Scientist: The target is a Pol polyprotein from Plakobranchus ocellatus, possibly just one domain of it. The starting design is a 63-residue helical minibinder.

Target sequence: MSDLPQKPWSKLSADFGHLLDGTYLLVVTDEYSRYVVVDTIKSTSARAVIPRFDKIFAEFGIPDELKTDNGPPFNGIDFKTYLEHMGIKHRKITRWPQANAETERFMRTIKKTIKAAQVEHKNWKQEMFKFLRAYRTTKHSSTGLAPANVLFNRVEHYNPI

Starting binder sequence: MTYEEIIDRLIEKALDLLEEYADDPDPIDKATEAIRRIAPGISDSDLYDVIALATGTYNVKNS

In silico complex, binder last:
């Protein structure tokens, strides 16, 4: 835990999952709220991926840090230059145990759902959104707050007045 | 068995519990407490992951 209060949309994790049809899932997780943004993309090149991050950051704001593995496009100069321009600290996953466990659990689980939908010839994007709606609104029993509550209403909990 | 394999099994168990408790007024709370009894050493953070991911899967299967 840092010496300062954590805040929503400050430290993010990003990872890619590979689907049966060659499509990639880009999964971006807010470490504080556990809110997850998912996008689909046909390529993991920097040219393809950077605009997806631009869209996410336009919608939610620019974070302080982004945590990724050291694979493409995250290990390339174009992505490094992009993050430097945005003022985002790039944190690459080290050999540290459980450095990205939450994102990996999410990825394993949603991929099972998507792959099942693909095998059953369902609209797998609709199935993905059914998963996301329920995940984003599942409340902690102790606080009554879900990821969507924490991300979009977080300021009220610190009595900003 | 690795810790992450245990987590994946708990996610599947939580899904089963949500289906069992579907007609109860607080199925998420009941599943949460049942998982806590099954895995008493689980952290609150990992327990939340188990429940939230199972709830996502439940909504896909039952909506």
């Amino acid at each position: 835990m840092s010496d300062l209060p954590q805040k929503p949309w400050s430290k993010l994790s990003a990872d890619f999952g590979h689907l049966l049809d060659g499509t990639y899932l880009l999964v971006v997780t807010d470490e504080y709220s556990r809110y997850v943004v998912v996008d689909t993309i046909k390529s993991t090149s920097a040219r393809a991926v950077i605009p997806r991050f631009d869209k996410i950051f336009a919608e939610f704001g620019i974070p302080d840090e982004l945590k990724t593995d050291n694979g493409p496009p995250f290990n390339g100069i174009d992505f490094k230059t992009y993050l430097e321009h945005m003022g985002i600290k790039h944190r690459k996953i080290t050999r540290w145990p459980q450095a990205n466990a939450e994102t990996e659990r999410f990825m394993r689980t949603i991929k099972k759902t998507i792959k099942a939908a693909q095998v059953e010839h369902k609209n797998w994007k609709q199935e993905m959104f059914k998963f996301l709606r329920a995940y984003r609104t599942t409340k902690h029993s102790s606080t009554g707050l879900a990821p969507a509550n924490v991300l979009f209403n977080r300021v009220e909990h610190y009595n900003p007045i | 068995m690795t810790y992450e394999e245990i987590i994946d099994r708990l996610i599947e168990k939580a899904l089963d519990l949500l289906e069992e408790y579907a007609d109860d007024p607080d199925p998420i709370d009941k599943a949460t407490e049942a998982i806590r009894r099954i895995a008493p050493g689980i952290s609150d953070s990992d327990l939340y992951d188990v429940i939230a991911l199972a709830t996502g899967t439940y909504n896909v299967k039952n909506s």

Where does the binder sit?

Colleague: On a mostly helical surface that includes the target's R105, R108, F131 and Y135, bordered by R34 on a strand and a loop around T138. The binder meets it with helices 1 and 3. All the structures and binding effects here come from computation, not measurement.

Scientist: The binder's G56, in helix 3, only grazes the target's F131, A134 and Y135. Can you help me understand how G56I affects recognition?

Colleague: Predicted recognition suffers badly. Isoleucine packs against those residues and T138, but the binder shifts, and its Y48 loses hold of the target's T138. There is probably too little room for a bulky side chain.

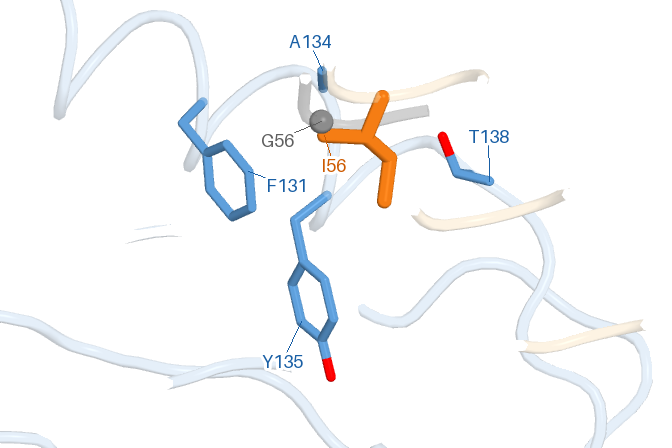
G56I beside the target's F131, A134, Y135 and T138, with the old side chain gray, the new one orange and target residues blue. In every panel, a dashed line is a polar contact in that particular model; the text counts only contacts that most of the models share.

Scientist: The binder's P27, in helix 2, has no steady target contact. If P27K were made, would binding suffer?

Colleague: No, it is predicted to hold steady. Lysine finds no lasting partner either, which may explain the indifference. We keep the starting design.

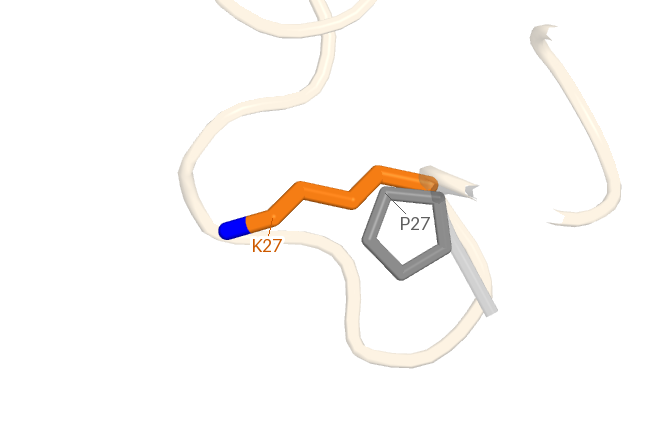
P27K, with no target residue near enough to draw.

Scientist: Next door, the binder's I28 brushes the target's T138. Rank I28E against the best design so far: which binds more strongly?

Colleague: The starting design, by the predictions. Glutamate makes no steady target contact. So little is lost that the interface hardly explains the drop; a charge here may disturb the binder's own packing.

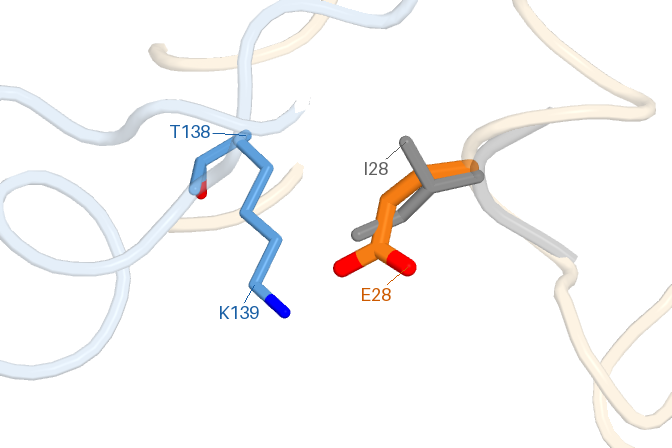
I28E near the target's T138 and K139.

Scientist: In binder helix 1, E4 forms salt bridges with the target's R105 and R108, and I7 rests against R105. Give me a call on E4R with I7V: keep, cut or indifferent?

Colleague: Cut; predicted binding is far worse, and the mutant has no reliable placement. Arginine would bring positive charge up to the target's arginines, a likely repulsion, though the smaller valine may contribute.

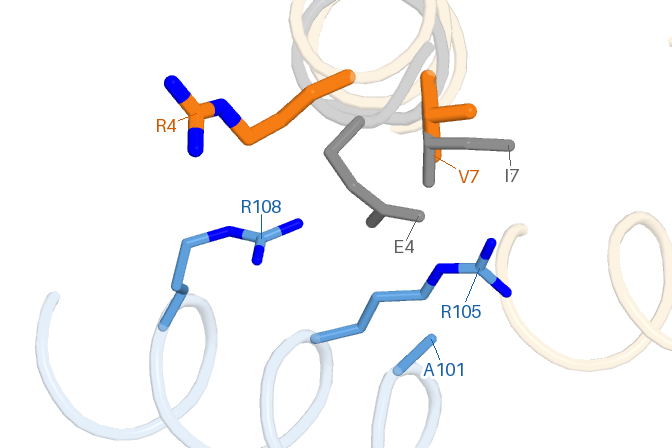
E4R and I7V laid onto the earlier pose, near the target's A101, R105 and R108.

Scientist: Back to the binder's G56 and its light touch on the target's F131, A134 and Y135. What does G56L do to recognition?

Colleague: It falls sharply in the predictions, with no convincing bound arrangement. Leucine and isoleucine branch differently yet both fare poorly, suggesting that glycine's small size lets the helix lie close.

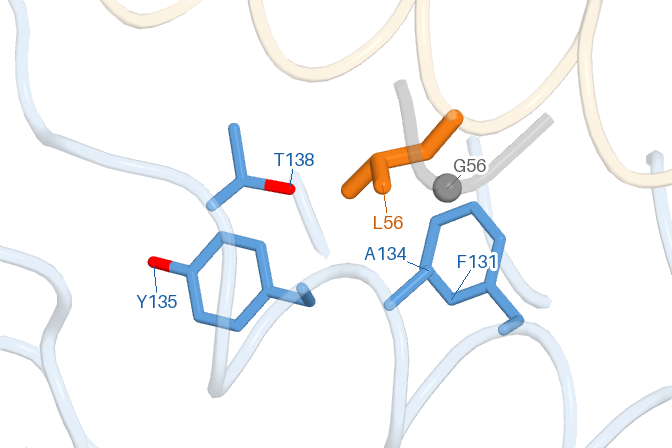
G56L beside the target's F131, A134, Y135 and T138.

Scientist: In binder helix 3, I51 skims the target's T138, while L53 nestles among R105, F106, T109, F131 and Y135. Would binding suffer with I51V and L53E?

Colleague: Yes, severely, according to the predictions, and the mutant's position is uncertain. Burying a charge among aromatic rings is the likelier cause, but I51V is not tested alone.

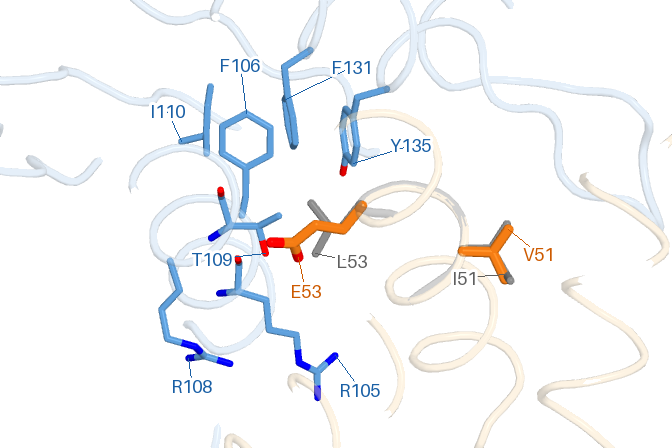
L53E and I51V laid onto the earlier pose, with target residues including R105, F106, F131 and Y135.

Scientist: Take the binder's L53 in that pocket again, and I28 at the edge of the target's T138. How does I28A with L53Y rank against the best design so far?

Colleague: The starting design is predicted to bind much more strongly. Tyrosine keeps most of leucine's neighbours but loses the target's F131, and alanine has no steady contact. The pocket may fit leucine better than a rigid ring, though either mutation could be responsible.

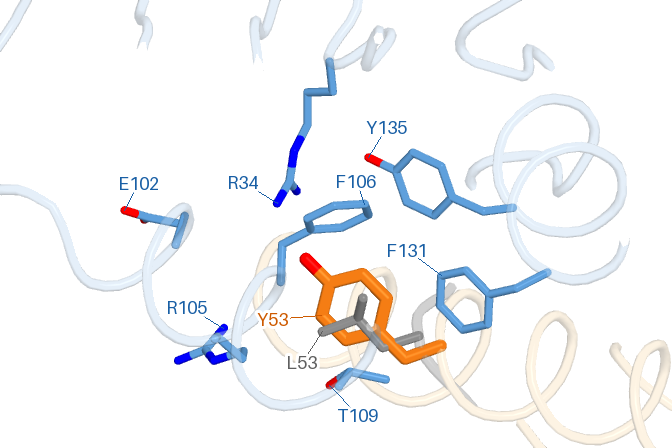
L53Y among target residues including R105, F106, T109, F131 and Y135.

Scientist: Further along binder helix 3, T57 lightly touches the target's T109, T113 and F131, and V60 packs against T113, E127, K130 and F131. Your call on T57S with V60L?

Colleague: Cut; expected binding worsens greatly. Serine keeps the light contacts, but leucine loses the target's K130 and F131, and the binder's L53 also lets go of F131. The longer side chain may spoil the fit, although serine could share the blame.

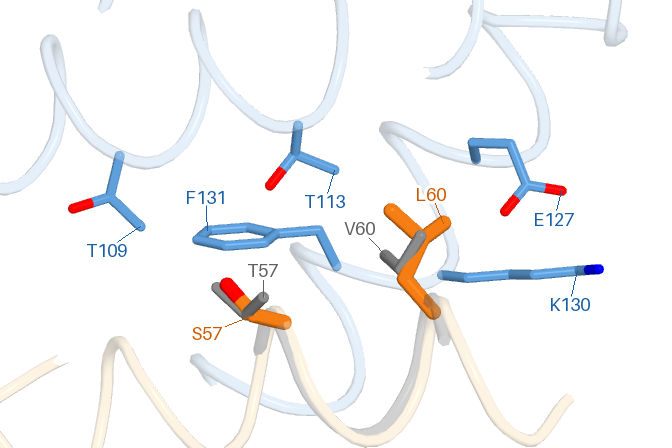
V60L and T57S near the target's T109, T113, E127, K130 and F131.

Scientist: The binder's A52, in helix 3, sits against the target's Y135 and T138, and I28 just reaches T138. How do I28V and A52M together affect recognition?

Colleague: Predicted recognition improves, and this mutant becomes the best design so far. Valine still brushes T138. Methionine keeps alanine's contacts and extends to the target's R34 and P147, taking over P147 from the binder's Y48. The binder's T55 also settles against the target's A134. A flexible, nonpolar chain plausibly fills spare room, but the contributions of the two mutations cannot be separated.

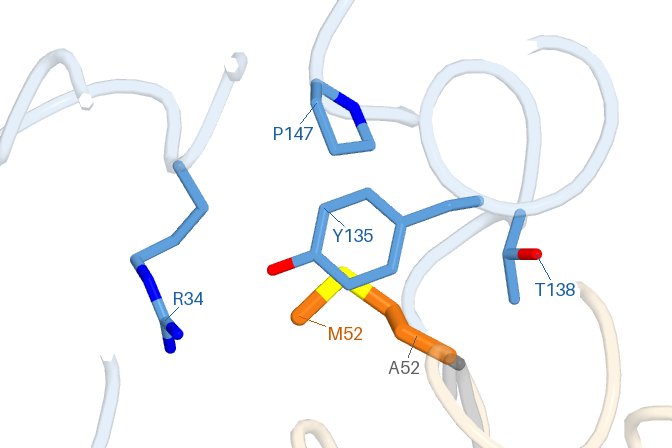
A52M with the target's R34, Y135, T138 and P147.

Scientist: With those carried forward, the binder's E4 still pairs with the target's R105 and R108. Would E4Y hurt binding?

Colleague: Yes, the predicted loss is large, and no dependable pose emerges. Tyrosine cannot form salt bridges, so this single mutation suggests that the negative charge matters.

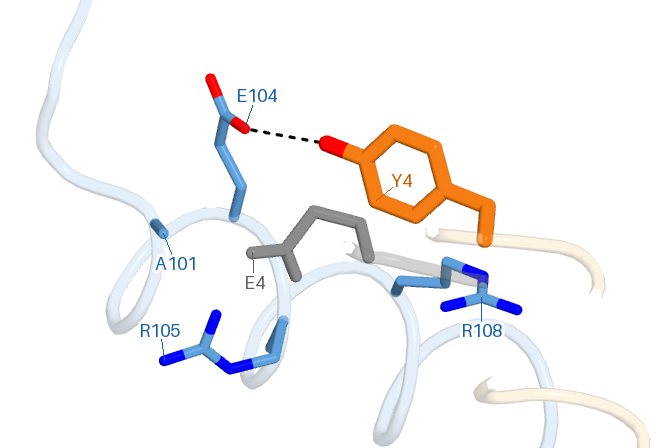
E4Y near the target's A101, E104, R105 and R108.

Scientist: The binder's D49, in helix 3, makes salt bridges with the target's R34 and R105 and lies against E102, another acid. Which binds more strongly, D49Q or the best design so far?

Colleague: The mutant appears stronger in the predictions, so D49Q is carried forward. Glutamine gives up the salt bridges but hydrogen-bonds to the target's R105, Y135 and E102 backbone, while the binder's S45 gains a backbone hydrogen bond to R34. A neutral amide can both donate and accept hydrogen bonds, and it probably relieves repulsion from E102.

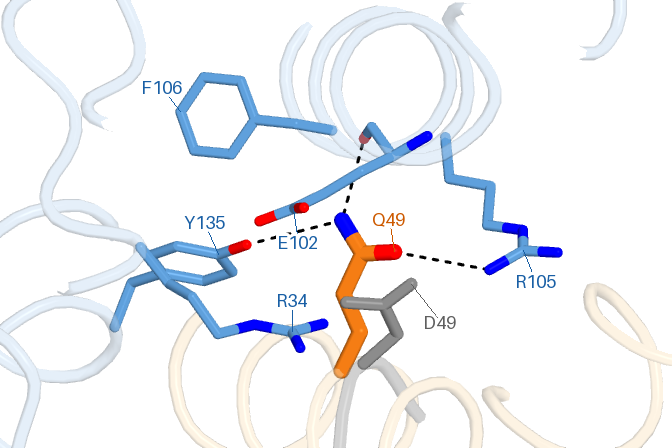
D49Q among the target's R34, E102, R105, F106 and Y135.

Scientist: That S45, early in binder helix 3, bonds to the target's R34 through both backbone and side chain. Keep, cut or indifferent on S45P?

Colleague: Cut; modelled binding drops steeply. Proline has no steady target contact, and the binder's Y48, Q49 and L53 lose their links to R34, Y135 and F131 respectively. Losing the hydroxyl and constraining the backbone may unsettle the whole helix's fit.

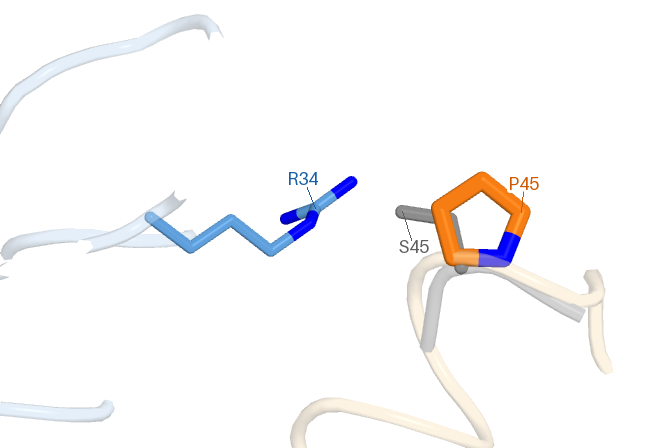
S45P beside the target's R34.

Scientist: In binder helix 1, E4 holds the target's R105 and R108, while L18 has no regular partner. What happens to recognition with E4I and L18I?

Colleague: It is predicted to suffer. The binder's I4 only grazes R108, and although I18 reaches the target's I161, T55 loses its contact with A134. The missing salt bridges are the likely cause, as with the other replacements for E4, but L18I is not isolated.

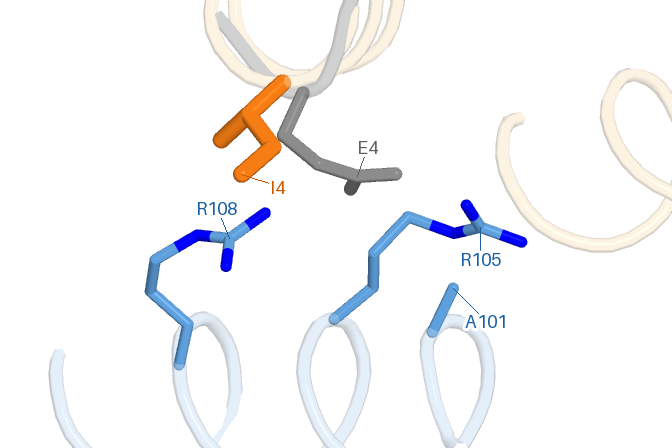
E4I near the target's A101, R105 and R108.

Scientist: The binder's P27 still makes no lasting target contact. Would P27K weaken the best design so far?

Colleague: No, predicted binding is about the same. Lysine again engages nothing steadily, so the position seems peripheral. Proline stays.

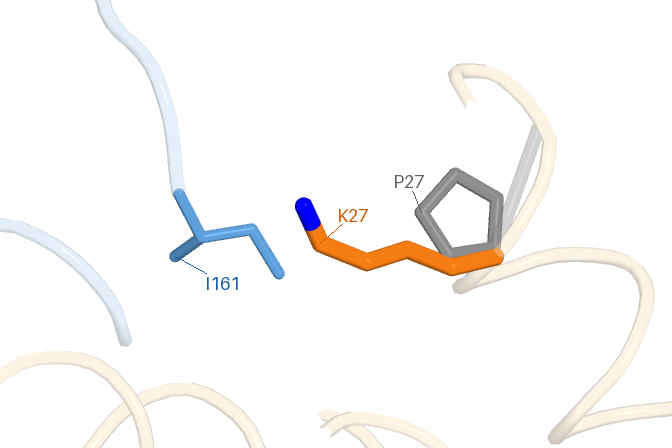
P27K with the target's I161.

Scientist: The binder's Q49 packs against the target's E102 and R105 and hydrogen-bonds to both, as well as to Y135. Rank Q49A against the best design so far.

Colleague: The glutamine design is predicted to be far stronger, and the mutant cannot be placed with confidence. Alanine also removes the charge beside E102, so neutrality alone seems insufficient. Glutamine's reach and hydrogen bonds probably matter too.

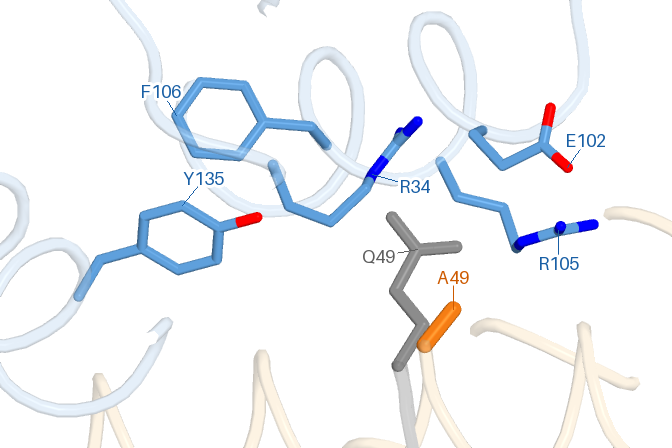
Q49A among the target's R34, E102, R105, F106 and Y135.

Scientist: The binder's N59, in helix 3, bonds to the target's K130 backbone and rests on A134. Its V60 lies against T113, E127, K130 and F131. What is your call on N59W with V60N?

Colleague: Cut; predicted binding is much worse, with no trustworthy pose. Tryptophan replaces a small hydrogen-bonding group with a large ring, and asparagine puts a polar group where valine packs. Either could account for it.

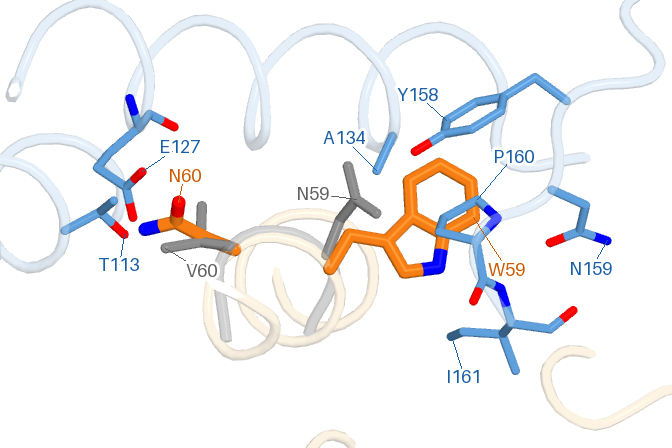
V60N and N59W laid onto the earlier pose, with target residues including T113, E127 and A134.

Scientist: The binder's S45 hydrogen-bonds to the target's R34, and its terminal S63 makes a backbone hydrogen bond to K130. How do S45R and S63N affect recognition?

Colleague: Predicted recognition suffers heavily. Asparagine has no steady contact. Arginine turns up elsewhere on the target, packing against F16 and T44, pairing with D69 and bonding to the P72 backbone. It may be too large and too positive to stay beside R34, though S63N could also contribute. Evidently a new salt bridge need not mean a better design.

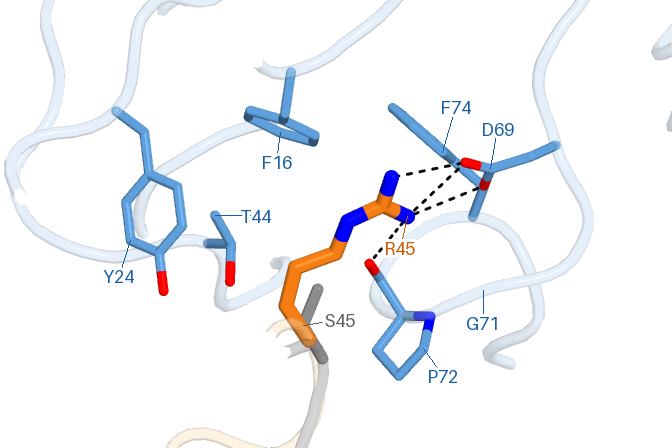
S45R with the old binder laid onto the new pose, near target residues including F16, T44, D69 and P72.

Scientist: The binder's M52 packs against the target's R34, Y135, T138 and P147, while P27 has no stable contact. Would P27K with M52H cost us binding?

Colleague: Yes, a great deal in the predictions, and the bound arrangement is unresolved. P27K alone changes little, which points to M52H. A rigid, polar ring probably fits poorly in a space that accepts either alanine or methionine.

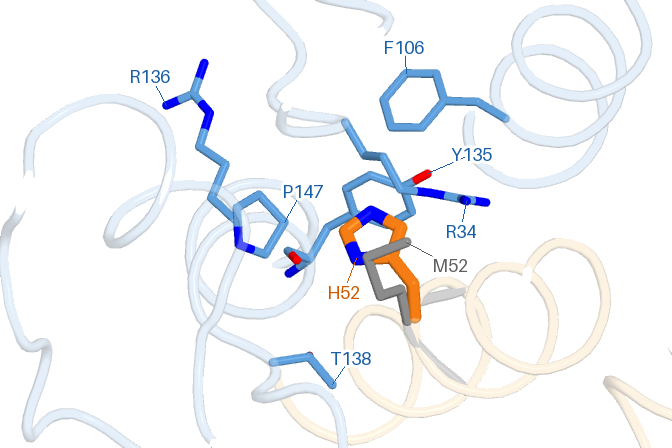
M52H laid onto the earlier pose, with target residues including R34, Y135, T138 and P147.

Scientist: So which design is best overall?

Colleague: The one carrying I28V, A52M and D49Q. It is predicted to bind far better than the start, with a confidently modelled interface.

Final binder sequence: MTYEEIIDRLIEKALDLLEEYADDPDPVDKATEAIRRIAPGISDSDLYQVIMLATGTYNVKNS

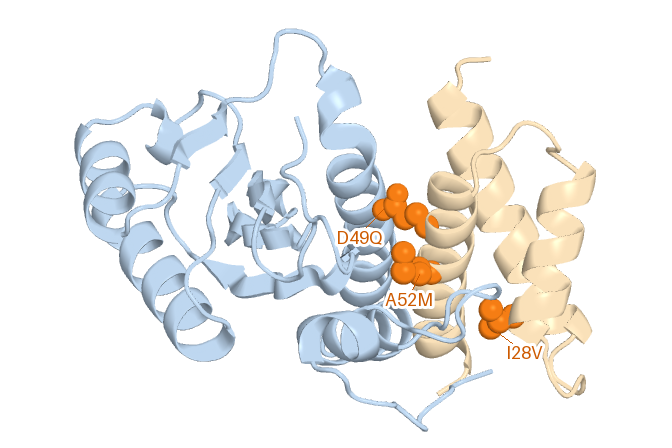
The whole final complex, with the target pale blue, the binder pale orange and the side chains that differ from the start as orange spheres.

Scientist: What does this target want from a binder?

Colleague: The predictions favor an acidic patch on helix 1, where the binder's E4, supported by D8, faces the target's R105 and R108. On helix 3 they favor serine at 45 to bond with the target's R34, glutamine at 49 to link E102, R105 and Y135, flexible methionine at 52 to reach P147, and tiny glycine at 56.

Leucine at 53 and valine at 60 appear to supply the packing around the target's F131, with asparagine at 59 bonding nearby, though these change only in paired mutations. The binder's D46 and Y48 hold the target's R105 and the T138 loop in the model, but are never varied. Binder position 27 tolerates lysine.

The predictions argue against losing the acid at binder position 4, adding bulk at 56, or putting glutamate at 28, proline at 45, alanine at 49 or histidine at 52. Less certainly, they also discourage arginine at 45, a charge or ring at 53, and a longer or polar side chain at 60.